The target is a glutaredoxin from an Acidobacteriota bacterium, a member of a family of small thiol redox proteins.

Target sequence: MSSELKQQVEDLIVNNPVHVFMKGTPEWPQCGFSKATCDALRSIDVQFTATNVLEDLDDYRATLLDVAAWPTIPQVFIGGDFVGGCDIVLEMLRNGELEEKIGALTEE

The binder is a nanobody, which starts as: EVQLVESGGGLVQAGGSLRLSCVASGIISKYSVLAWYRQPPGNERDWVATINYIESHYADSVKGRFTVSRDNAKNTLYLQMNSLEPEDTATYYCWDRKRKIWGQGTLVTVSS

Co-folded model of the target and the binder:
């Protein structure tokens, strides 16, 4: 049922400080956008968790559209906030805002 | 507290155009994900378009006819709707993903 998947997705977002919904795994990305997103996070030594949406692609796409209003993969969540896909993550890396948002997770 | 207020709806003939606005009462980050949804009469709310700083995305039913844009200096989200069809008749809502807030909606009626 789609409501069960929505709850699972929301739990992943809330319970993991940095979570990436991607095609493939961080060790074996299945698309260039997913790979570039992982590379960006690794370049600043960020620990992150990932969900391989290819295991149930149509249901993940529908669910993530409902959760984040974003139709494409990858999707990056930091501190429970939807950040965006690959392009915005790379822009935030270039301008230093990705490091700032990650750093804010460990401050009081 | 941030509020979203839509405007620009009205009655328009098929083939016409309208531009909707959504004004936020507070600062919206350029990285915020903002969206338009619509609710046709007697139906559920449907996703229309989403924009962040770099990307915009559209439902297939509006692709090529609608354009979402934003003016961050004015805290305003826009939806330019061209080549309107009677099936576009709906109440249009803007949505801020981060705050999970909706506007009150603006009605668009497209007559044949």
């Amino acid at each position: 049922m789609s409501s069960e998947l929505k709850q699972q997705v929301e739990d992943l977002i809330v319970n993991n400080p940095v979570h990436v919904f991607m095609k493939g795994t961080p060790e074996w990305p299945q698309c260039g956008f997913s790979k570039a997103t992982c590379d960006a996070l690794r370049s600043i030594d960020v620990q992150f968790t990932a969900t391989n949406v290819l295991e149930d692609l149509d249901d993940y796409r529908a669910t993530l559209l409902d959760v984040a209003a974003w139709p494409t993969i990858p999707q990056v969540f930091i501190g429970g906030d939807f950040v965006g896909g690959c392009d915005i993550v790379l822009e935030m890396l270039r301008n230093g805002e990705l490091e700032e948002k990650i750093g804010a997770l460990t401050e009081e | 507290e941030v509020q979203l207020v839509e405007s620009g709806g009205g009655l328009v003939q098929a083939g016409g155009s309208l531009r909707l606005s959504c004004v936020a009462s507070g600062i919206i980050s350029k990285y915020s994900v903002l969206a338009w949804y619509r609710q046709p009469p007697g139906n559920e709310r449907d996703w229309v378009a989403t924009i962040n700083y770099i990307e915009s995305h559209y439902a297939d039913s509006v692709k090529g006819r609608f354009t979402v844009s934003r003016d961050n200096a004015k805290n305003t989200l826009y939806l330019q709707m061209n080549s309107l069809e009677p099936e576009d008749t709906a109440t249009y809502y803007c949505w801020d993903r981060k705050r999970k807030i909706w506007g009150q909606g603006t009605l668009v009626t497209v007559s044949s």

The site combines the target's helical residues L65, V67, A68, D87, I88, E91, M92, N95, E97 and K101 with a loop (A69, W70, P71) and a strand (D81, F82, V83). It mixes nonpolar surface with several acidic side chains. Numbering runs sequentially along each chain and follows no antibody scheme.

In the starting binder, Y31 of CDR1 lies against the target's I88, M92 and E97, while CDR2 covers the target's W70, P71 and I88. CDR3 meets the target around A68 and F82, and the framework's Y37 and W47 touch the target's loop. All complexes here are modeled, and the binding outcomes drawn from them are predictions, not measurements.

What happens when the starting binder receives I28→L/E55→S? The pair is predicted to be deleterious, so the start remains the running best. The binder's I28, in CDR1, has no steady target contact, while E55, in CDR2, rests on the target's W70 near the like charge of D87. Serine removes that charge but offers less packing surface. The mutant cannot be placed reliably on the target, and neither substitution can be blamed alone.

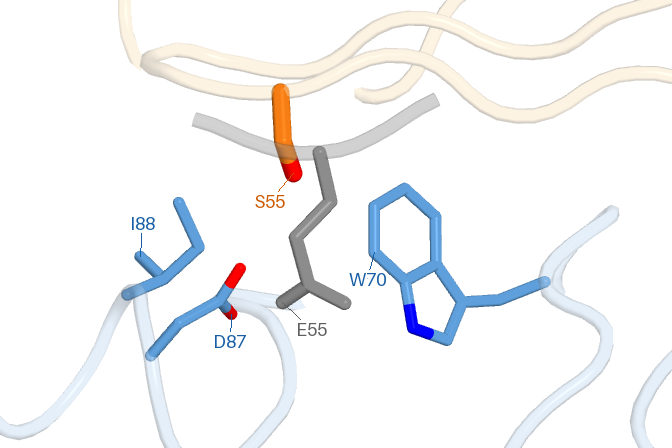
E55→S is shown near the target's W70, D87 and I88, with the old side chain gray, the new one orange and target residues blue. In every panel, a dashed line is a polar contact in that particular model; a bond that most other predictions lack is treated as absent in the text.

How does I54→L/H57→Y fare in CDR2? It too is predicted to be deleterious and is dropped. The binder's I54 sits against the target's D87, I88 and E91, and H57 against the target's W70 and P71. Tyrosine might be too bulky beside that loop, but there is no dependable model of the mutant complex to confirm it.

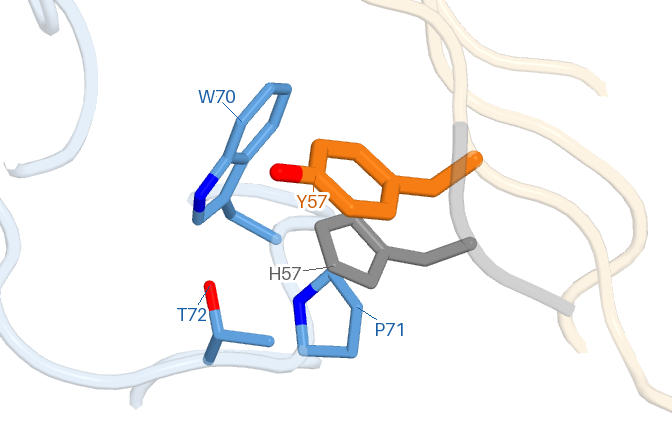
H57→Y appears beside the target's W70, P71 and T72.

What about I54→L/H57→V? This pair is predicted to be beneficial and becomes the running best. L54 keeps the target's I88 and E91 but leaves D87, and V57 covers the target's W70 and P71 as histidine did. Because this mutant and the previous one differ only at position 57, valine is favored over tyrosine there, perhaps because a compact nonpolar group fits better against the two rings. Leucine's own contribution is unknown.

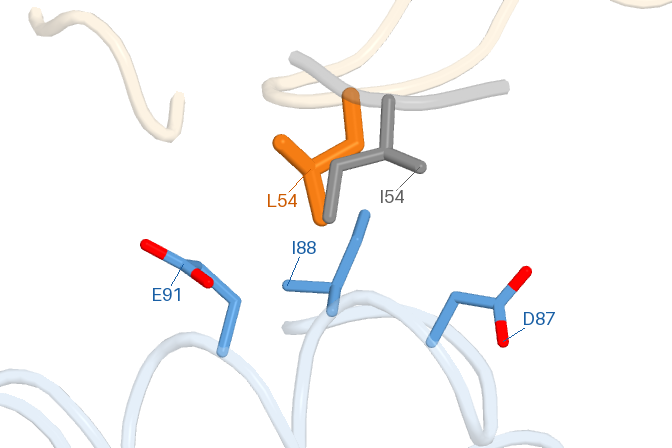
I54→L is drawn with the target's D87, I88 and E91.

What follows from adding V33→I/N52→D? The prediction is strongly deleterious, and neither is kept. In the running best, V33 of CDR1 touches the target's F82, and N52 of CDR2 touches the target's W70 and I88. The mutant adds bulk at the first contact and negative charge at the second, and it finds no convincing binding arrangement. Either change could be responsible.

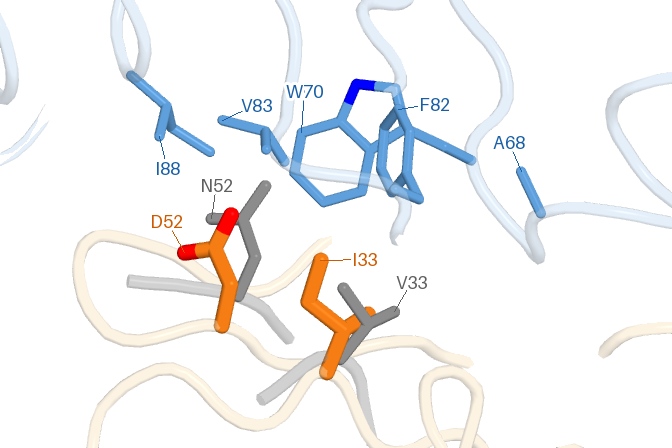
V33→I/N52→D is shown with the target's W70, F82 and I88.

How does CDR2 respond to Y53→L/S56→T? This mutant is predicted to be strongly deleterious and is set aside. The binder's Y53 leans on the target's I88, whereas S56 has no lasting partner. Losing the ring or adding a branch next to the backbone might disturb the loop, though the new contacts are too uncertain to read.

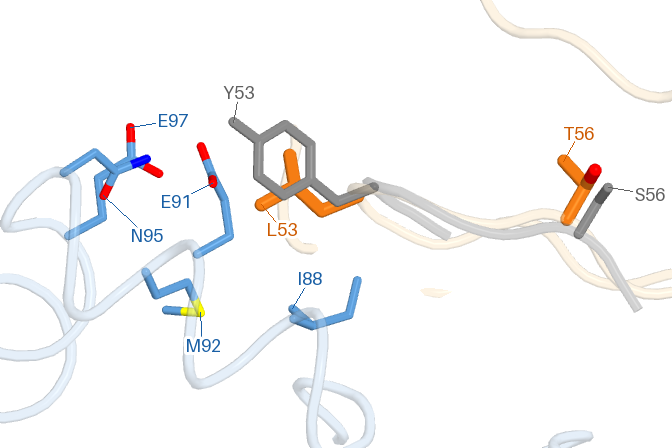
Y53→L/S56→T appears with the target's I88, E91 and M92.

And if the pair is V33→I/Y53→L? Again the predicted effect is strongly deleterious, leaving the running best unchanged. The original side chains meet the target's F82 and I88, respectively. Both replacements are nonpolar, like those partners, yet no reliable complex emerges. Matching general chemistry does not guarantee a fit.

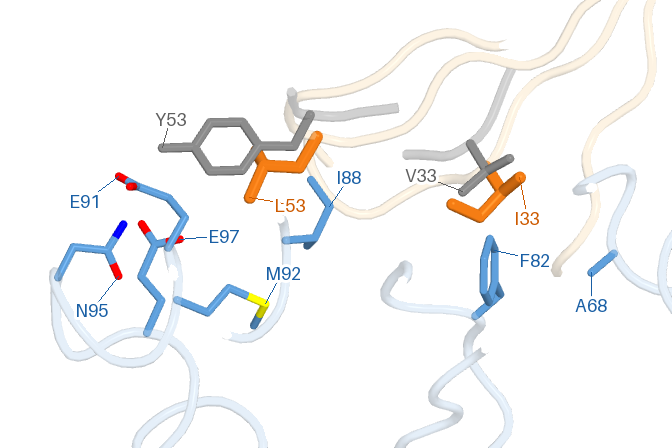
V33→I/Y53→L is drawn near the target's F82, I88 and E91.

What does V33→I/E55→S do? It is predicted to be strongly deleterious and is not carried forward. It enlarges the side chain facing the target's F82 and shortens the one on the target's W70, and the binder's placement becomes uncertain. Any relief from removing a negative charge near the target's D87 seems insufficient in this combination.

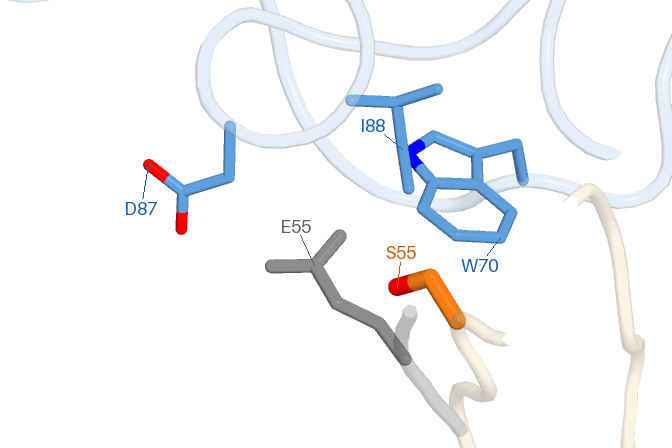
E55→S is seen alongside the target's W70, D87 and I88.

What is the effect of V33→I alone? The substitution is predicted to be deleterious, so valine stays. Isoleucine adds just one carbon at the contact with the target's F82, yet the mutant has no trustworthy bound model. Space may be tight in this version of the binder, which could contribute to the losses of the pairs containing it.

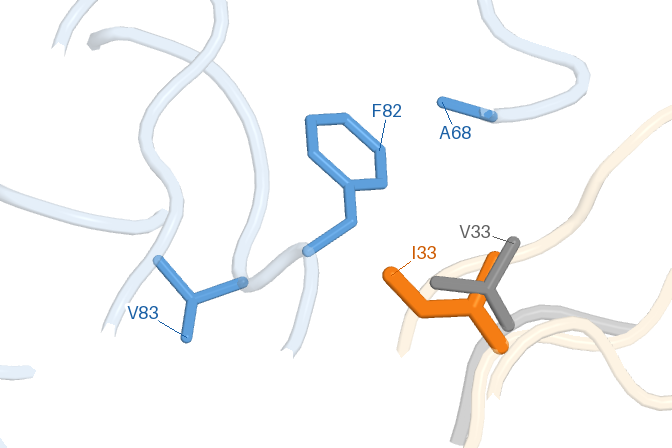
V33→I is shown with the target's A68, F82 and V83.

And N52→D alone? It is predicted to be strongly deleterious and is discarded. Aspartate has nearly the shape of the asparagine that lies against the target's W70 and I88, but it is charged and lacks the amide's hydrogen bond donor. The cost of putting charge against nonpolar surface is a plausible explanation, although the mutant's contacts cannot be established.

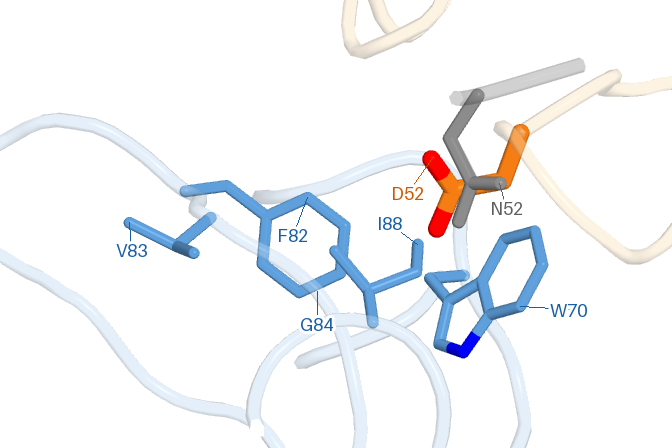
N52→D appears among the target's W70, F82, V83, G84 and I88.

Where does E55→S/R97→V lead? The pair is predicted to be beneficial and gives a new running best. S55 only grazes the target's W70, and the charge conflict with the target's D87 is gone. In CDR3, V97 retains arginine's contact with the target's A68 but gives up its hydrogen bond to the backbone of the target's V67. The binder's W95 also loses its packing against the target's A69. Reduced repulsion may help, but E55→S has already appeared in two unfavorable pairs, so the benefit seems to depend on its partner.

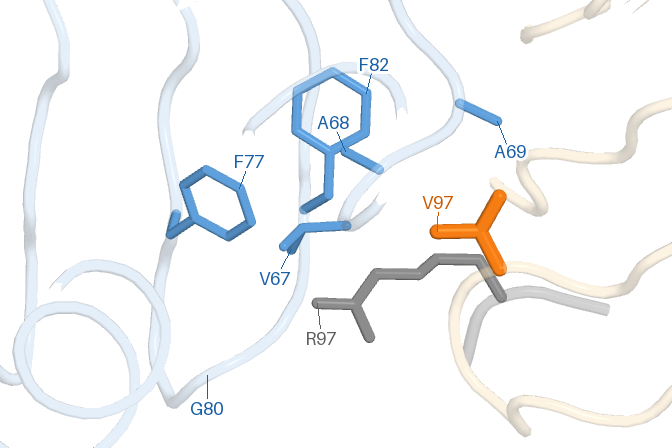
R97→V is drawn with the target's V67, A68, A69 and F82.

How does S29→G/V33→I play out in CDR1? The prediction is strongly beneficial, and both substitutions join the running best. Position 29 has no steady target contact before or after, I33 meets the target's F82 as valine did, and the binder's Y53 loses contact with the target's I88. These contacts do not explain the gain. Glycine may let the loop accommodate isoleucine, or the substitutions at 55 and 97 may have changed the fit. A substitution disfavored alone can thus belong to a favored combination in another background.

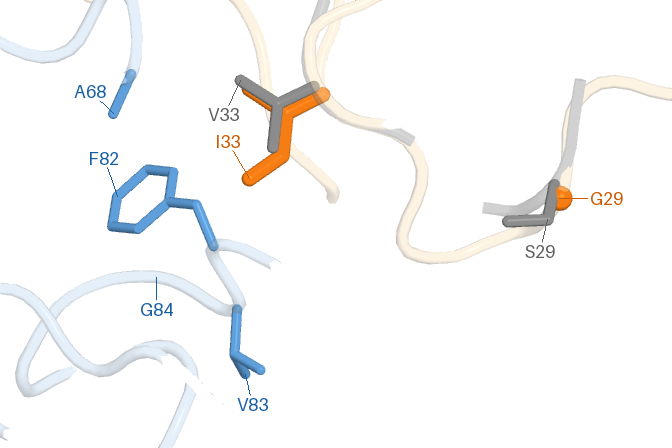
S29→G/V33→I is shown with the target's A68, F82, V83 and G84.

What comes of L54→Q/V57→R? This mutant is predicted to be deleterious and is left behind. In the running best, L54 touches the target's D87, I88 and E91, whereas Q54 holds none of them steadily. R57 keeps the target's W70 and P71 and adds packing and a hydrogen bond with T72. Elsewhere, the binder's Y53 and S55 gain contact with the target's I88 and W70, while its Y37 and N52 lose the target's A69 and I88, respectively. The additions apparently fail to repay the lost packing.

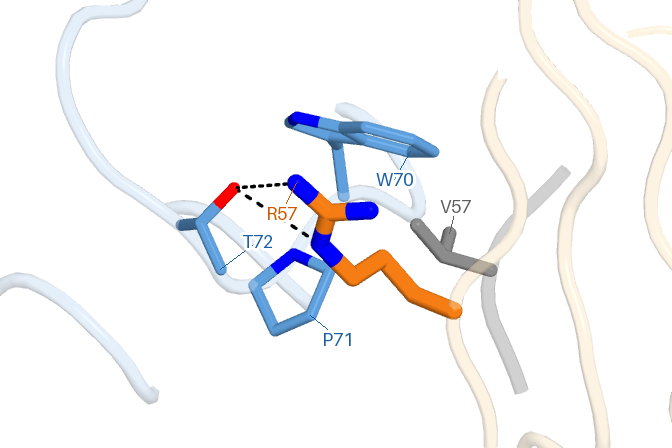
V57→R appears next to the target's W70, P71 and T72.

What if the substitutions are V57→I/W95→F? Together they are predicted to be deleterious, and the running best stands. I57 covers the target's W70 and P71 just as valine does. In CDR3, W95 brushes the target's A69, while the smaller F95 has no steady contact. The binder's T50 also loses packing with the target's A69, and its K98 loses both packing and a salt bridge with the target's D81. Even conservative changes may loosen an interface at a distance.

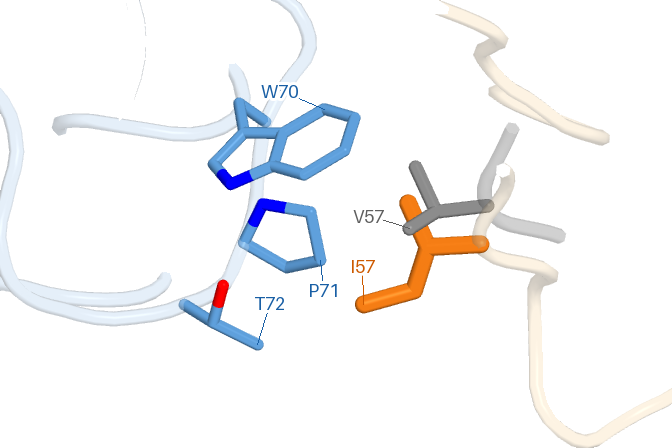
V57→I is drawn against the target's W70, P71 and T72.

How does the binder take Y31→R/L54→Y? The predicted outcome is strongly deleterious, so neither is retained. Y31 lies against the target's M92 and E97 and hydrogen bonds to its N95 and E97, while L54 covers the target's D87, I88 and E91. Arginine might seem suited to this acidic area, but it replaces a rigid ring, and tyrosine at 54 demands more room. Without a credible bound model, these possible costs remain conjecture.

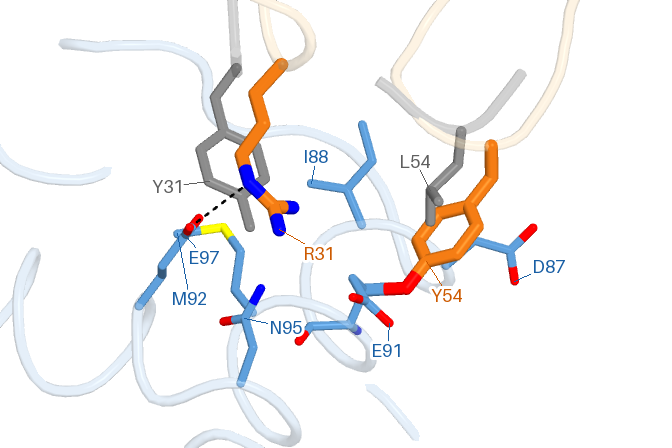
Y31→R/L54→Y is shown with the target's D87, I88, E91, M92, N95 and E97.

What does Y53→L do by itself? It is predicted to be beneficial and enters the running best. By this stage Y53 rests on the target's E91, and leucine makes only glancing contact with the target's I88 and E91. Added packing therefore does not account for the gain, though a smaller side chain may let its neighbors settle. The earlier unfavorable mutants carrying L53 had both a second substitution and a different background.

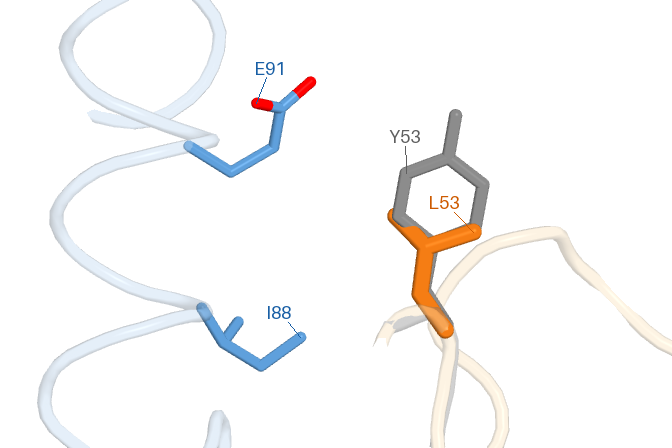
Y53→L appears beside the target's I88 and E91.

What is the result of I33→V/L53→R? The pair is predicted to be deleterious, so I33 and L53 remain. Valine still touches the target's F82, and R53 forms a salt bridge with the target's E91. The smaller valine may fill its space less well, or the bridge may not repay the cost of taking water away from the charges. The pair cannot separate these possibilities.

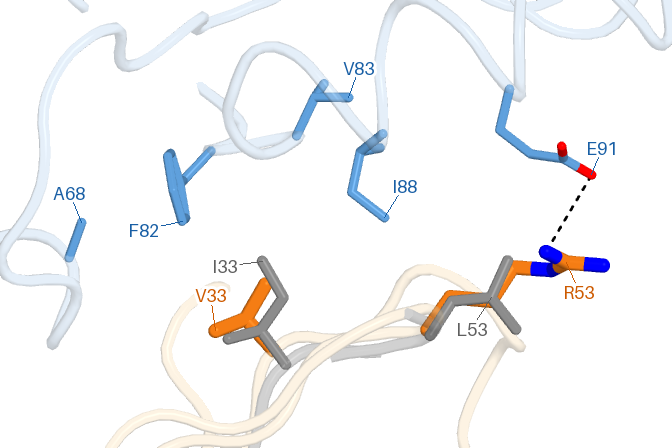
I33→V/L53→R is drawn with the target's F82, I88 and E91.

How does Y31→Q compare with the running best? It is predicted to be strongly deleterious and is rejected. Tyrosine packs against the target's I88, M92 and E97 and hydrogen bonds to its N95 and E97. Glutamine keeps only the hydrogen bond to E97, and the binder's K30 loses its salt bridge to that same target residue. This single substitution suggests that a polar tip is not enough without the ring beneath it.

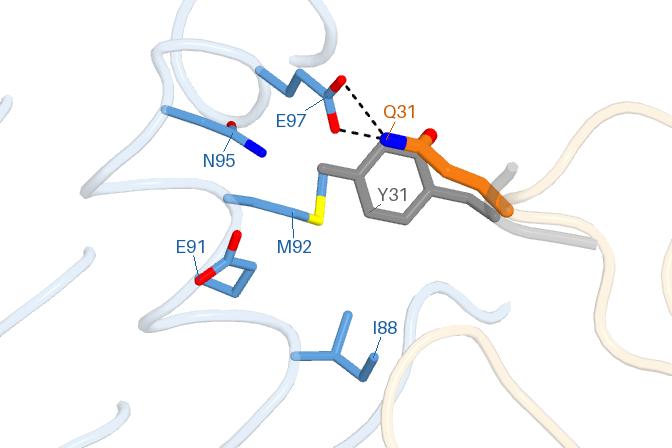
Y31→Q is shown among the target's I88, E91, M92, N95 and E97.

What about N52→R? The substitution is predicted to be strongly deleterious, and asparagine is kept. A long, positive side chain replaces a small neutral one against the target's W70 and I88, and no reliable placement results. With aspartate also disfavored, this position appears to tolerate charge of either sign poorly, although arginine's size may matter too.

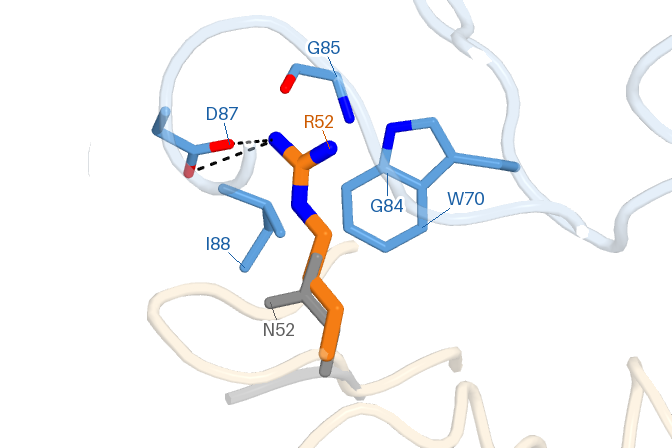
N52→R appears with the target's W70, G84, G85, D87 and I88.

What happens with T50→I/L54→H in CDR2? The prediction is strongly deleterious, and the running best is unchanged. T50 touches the target's A69 and W70 and hydrogen bonds to the A69 backbone, which an isoleucine side chain cannot do. Histidine puts a polar ring where L54 meets the target's D87 and I88. Either could hurt, and the mutant's binding geometry is too uncertain to say which.

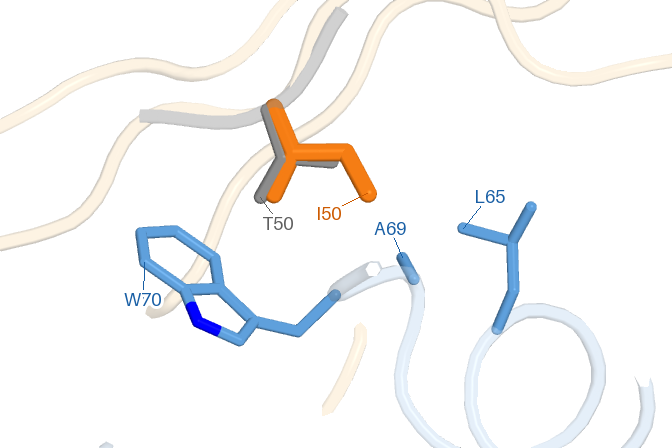
T50→I is shown near the target's L65, A69 and W70, with the mutant laid onto the earlier design's pose.

The overall best design carries S29→G/V33→I/Y53→L/I54→L/E55→S/H57→V/R97→V. Relative to the start, this set is predicted to be strongly beneficial, and its interface is modeled with confidence.

Final sequence: EVQLVESGGGLVQAGGSLRLSCVASGIIGKYSILAWYRQPPGNERDWVATINLLSSVYADSVKGRFTVSRDNAKNTLYLQMNSLEPEDTATYYCWDVKRKIWGQGTLVTVSS

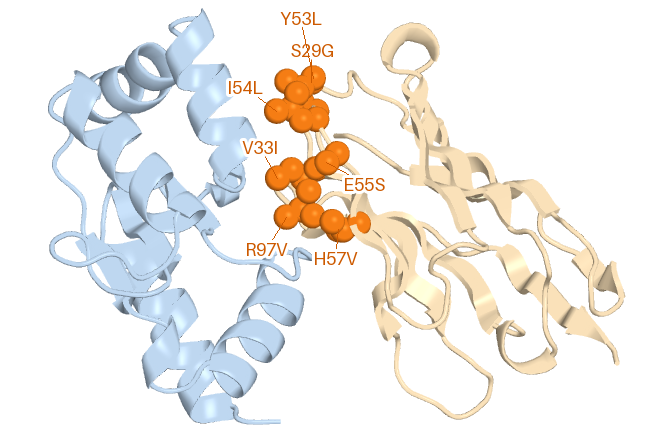
The whole final complex is shown with the target pale blue, the binder pale orange and the side chains that differ from the start as orange spheres.

Against this target, the predictions favor compact nonpolar packing supported by a few polar contacts. On the binder, that means I33 against the target's F82, L54 against its D87 and I88, V57 against its W70 and P71, and V97 against its A68, though each arrived with a second substitution. Binder position 31 favors tyrosine, which both packs on the target's I88 and M92 and hydrogen bonds to its N95 and E97. Position 52 favors a small, neutral asparagine against the target's W70 and I88. The final model also has the binder's T50 bonded to the target's A69 backbone, its Y37, W47 and W95 around the target's loop, and its K30 and K98 in salt bridges with the target's E97 and D81.

The predictions argue against charge at binder position 52, loss of the ring at 31 and tyrosine at 57. Less directly, they discourage polar or aromatic replacements at 54, other side chains larger than valine at 57, loss of the hydroxyl at 50 and an acid at 55 beside the target's D87. At 33 and 53 they favor isoleucine and leucine only in the later backgrounds, and an added hydrogen bond or salt bridge is no assurance of better predicted binding.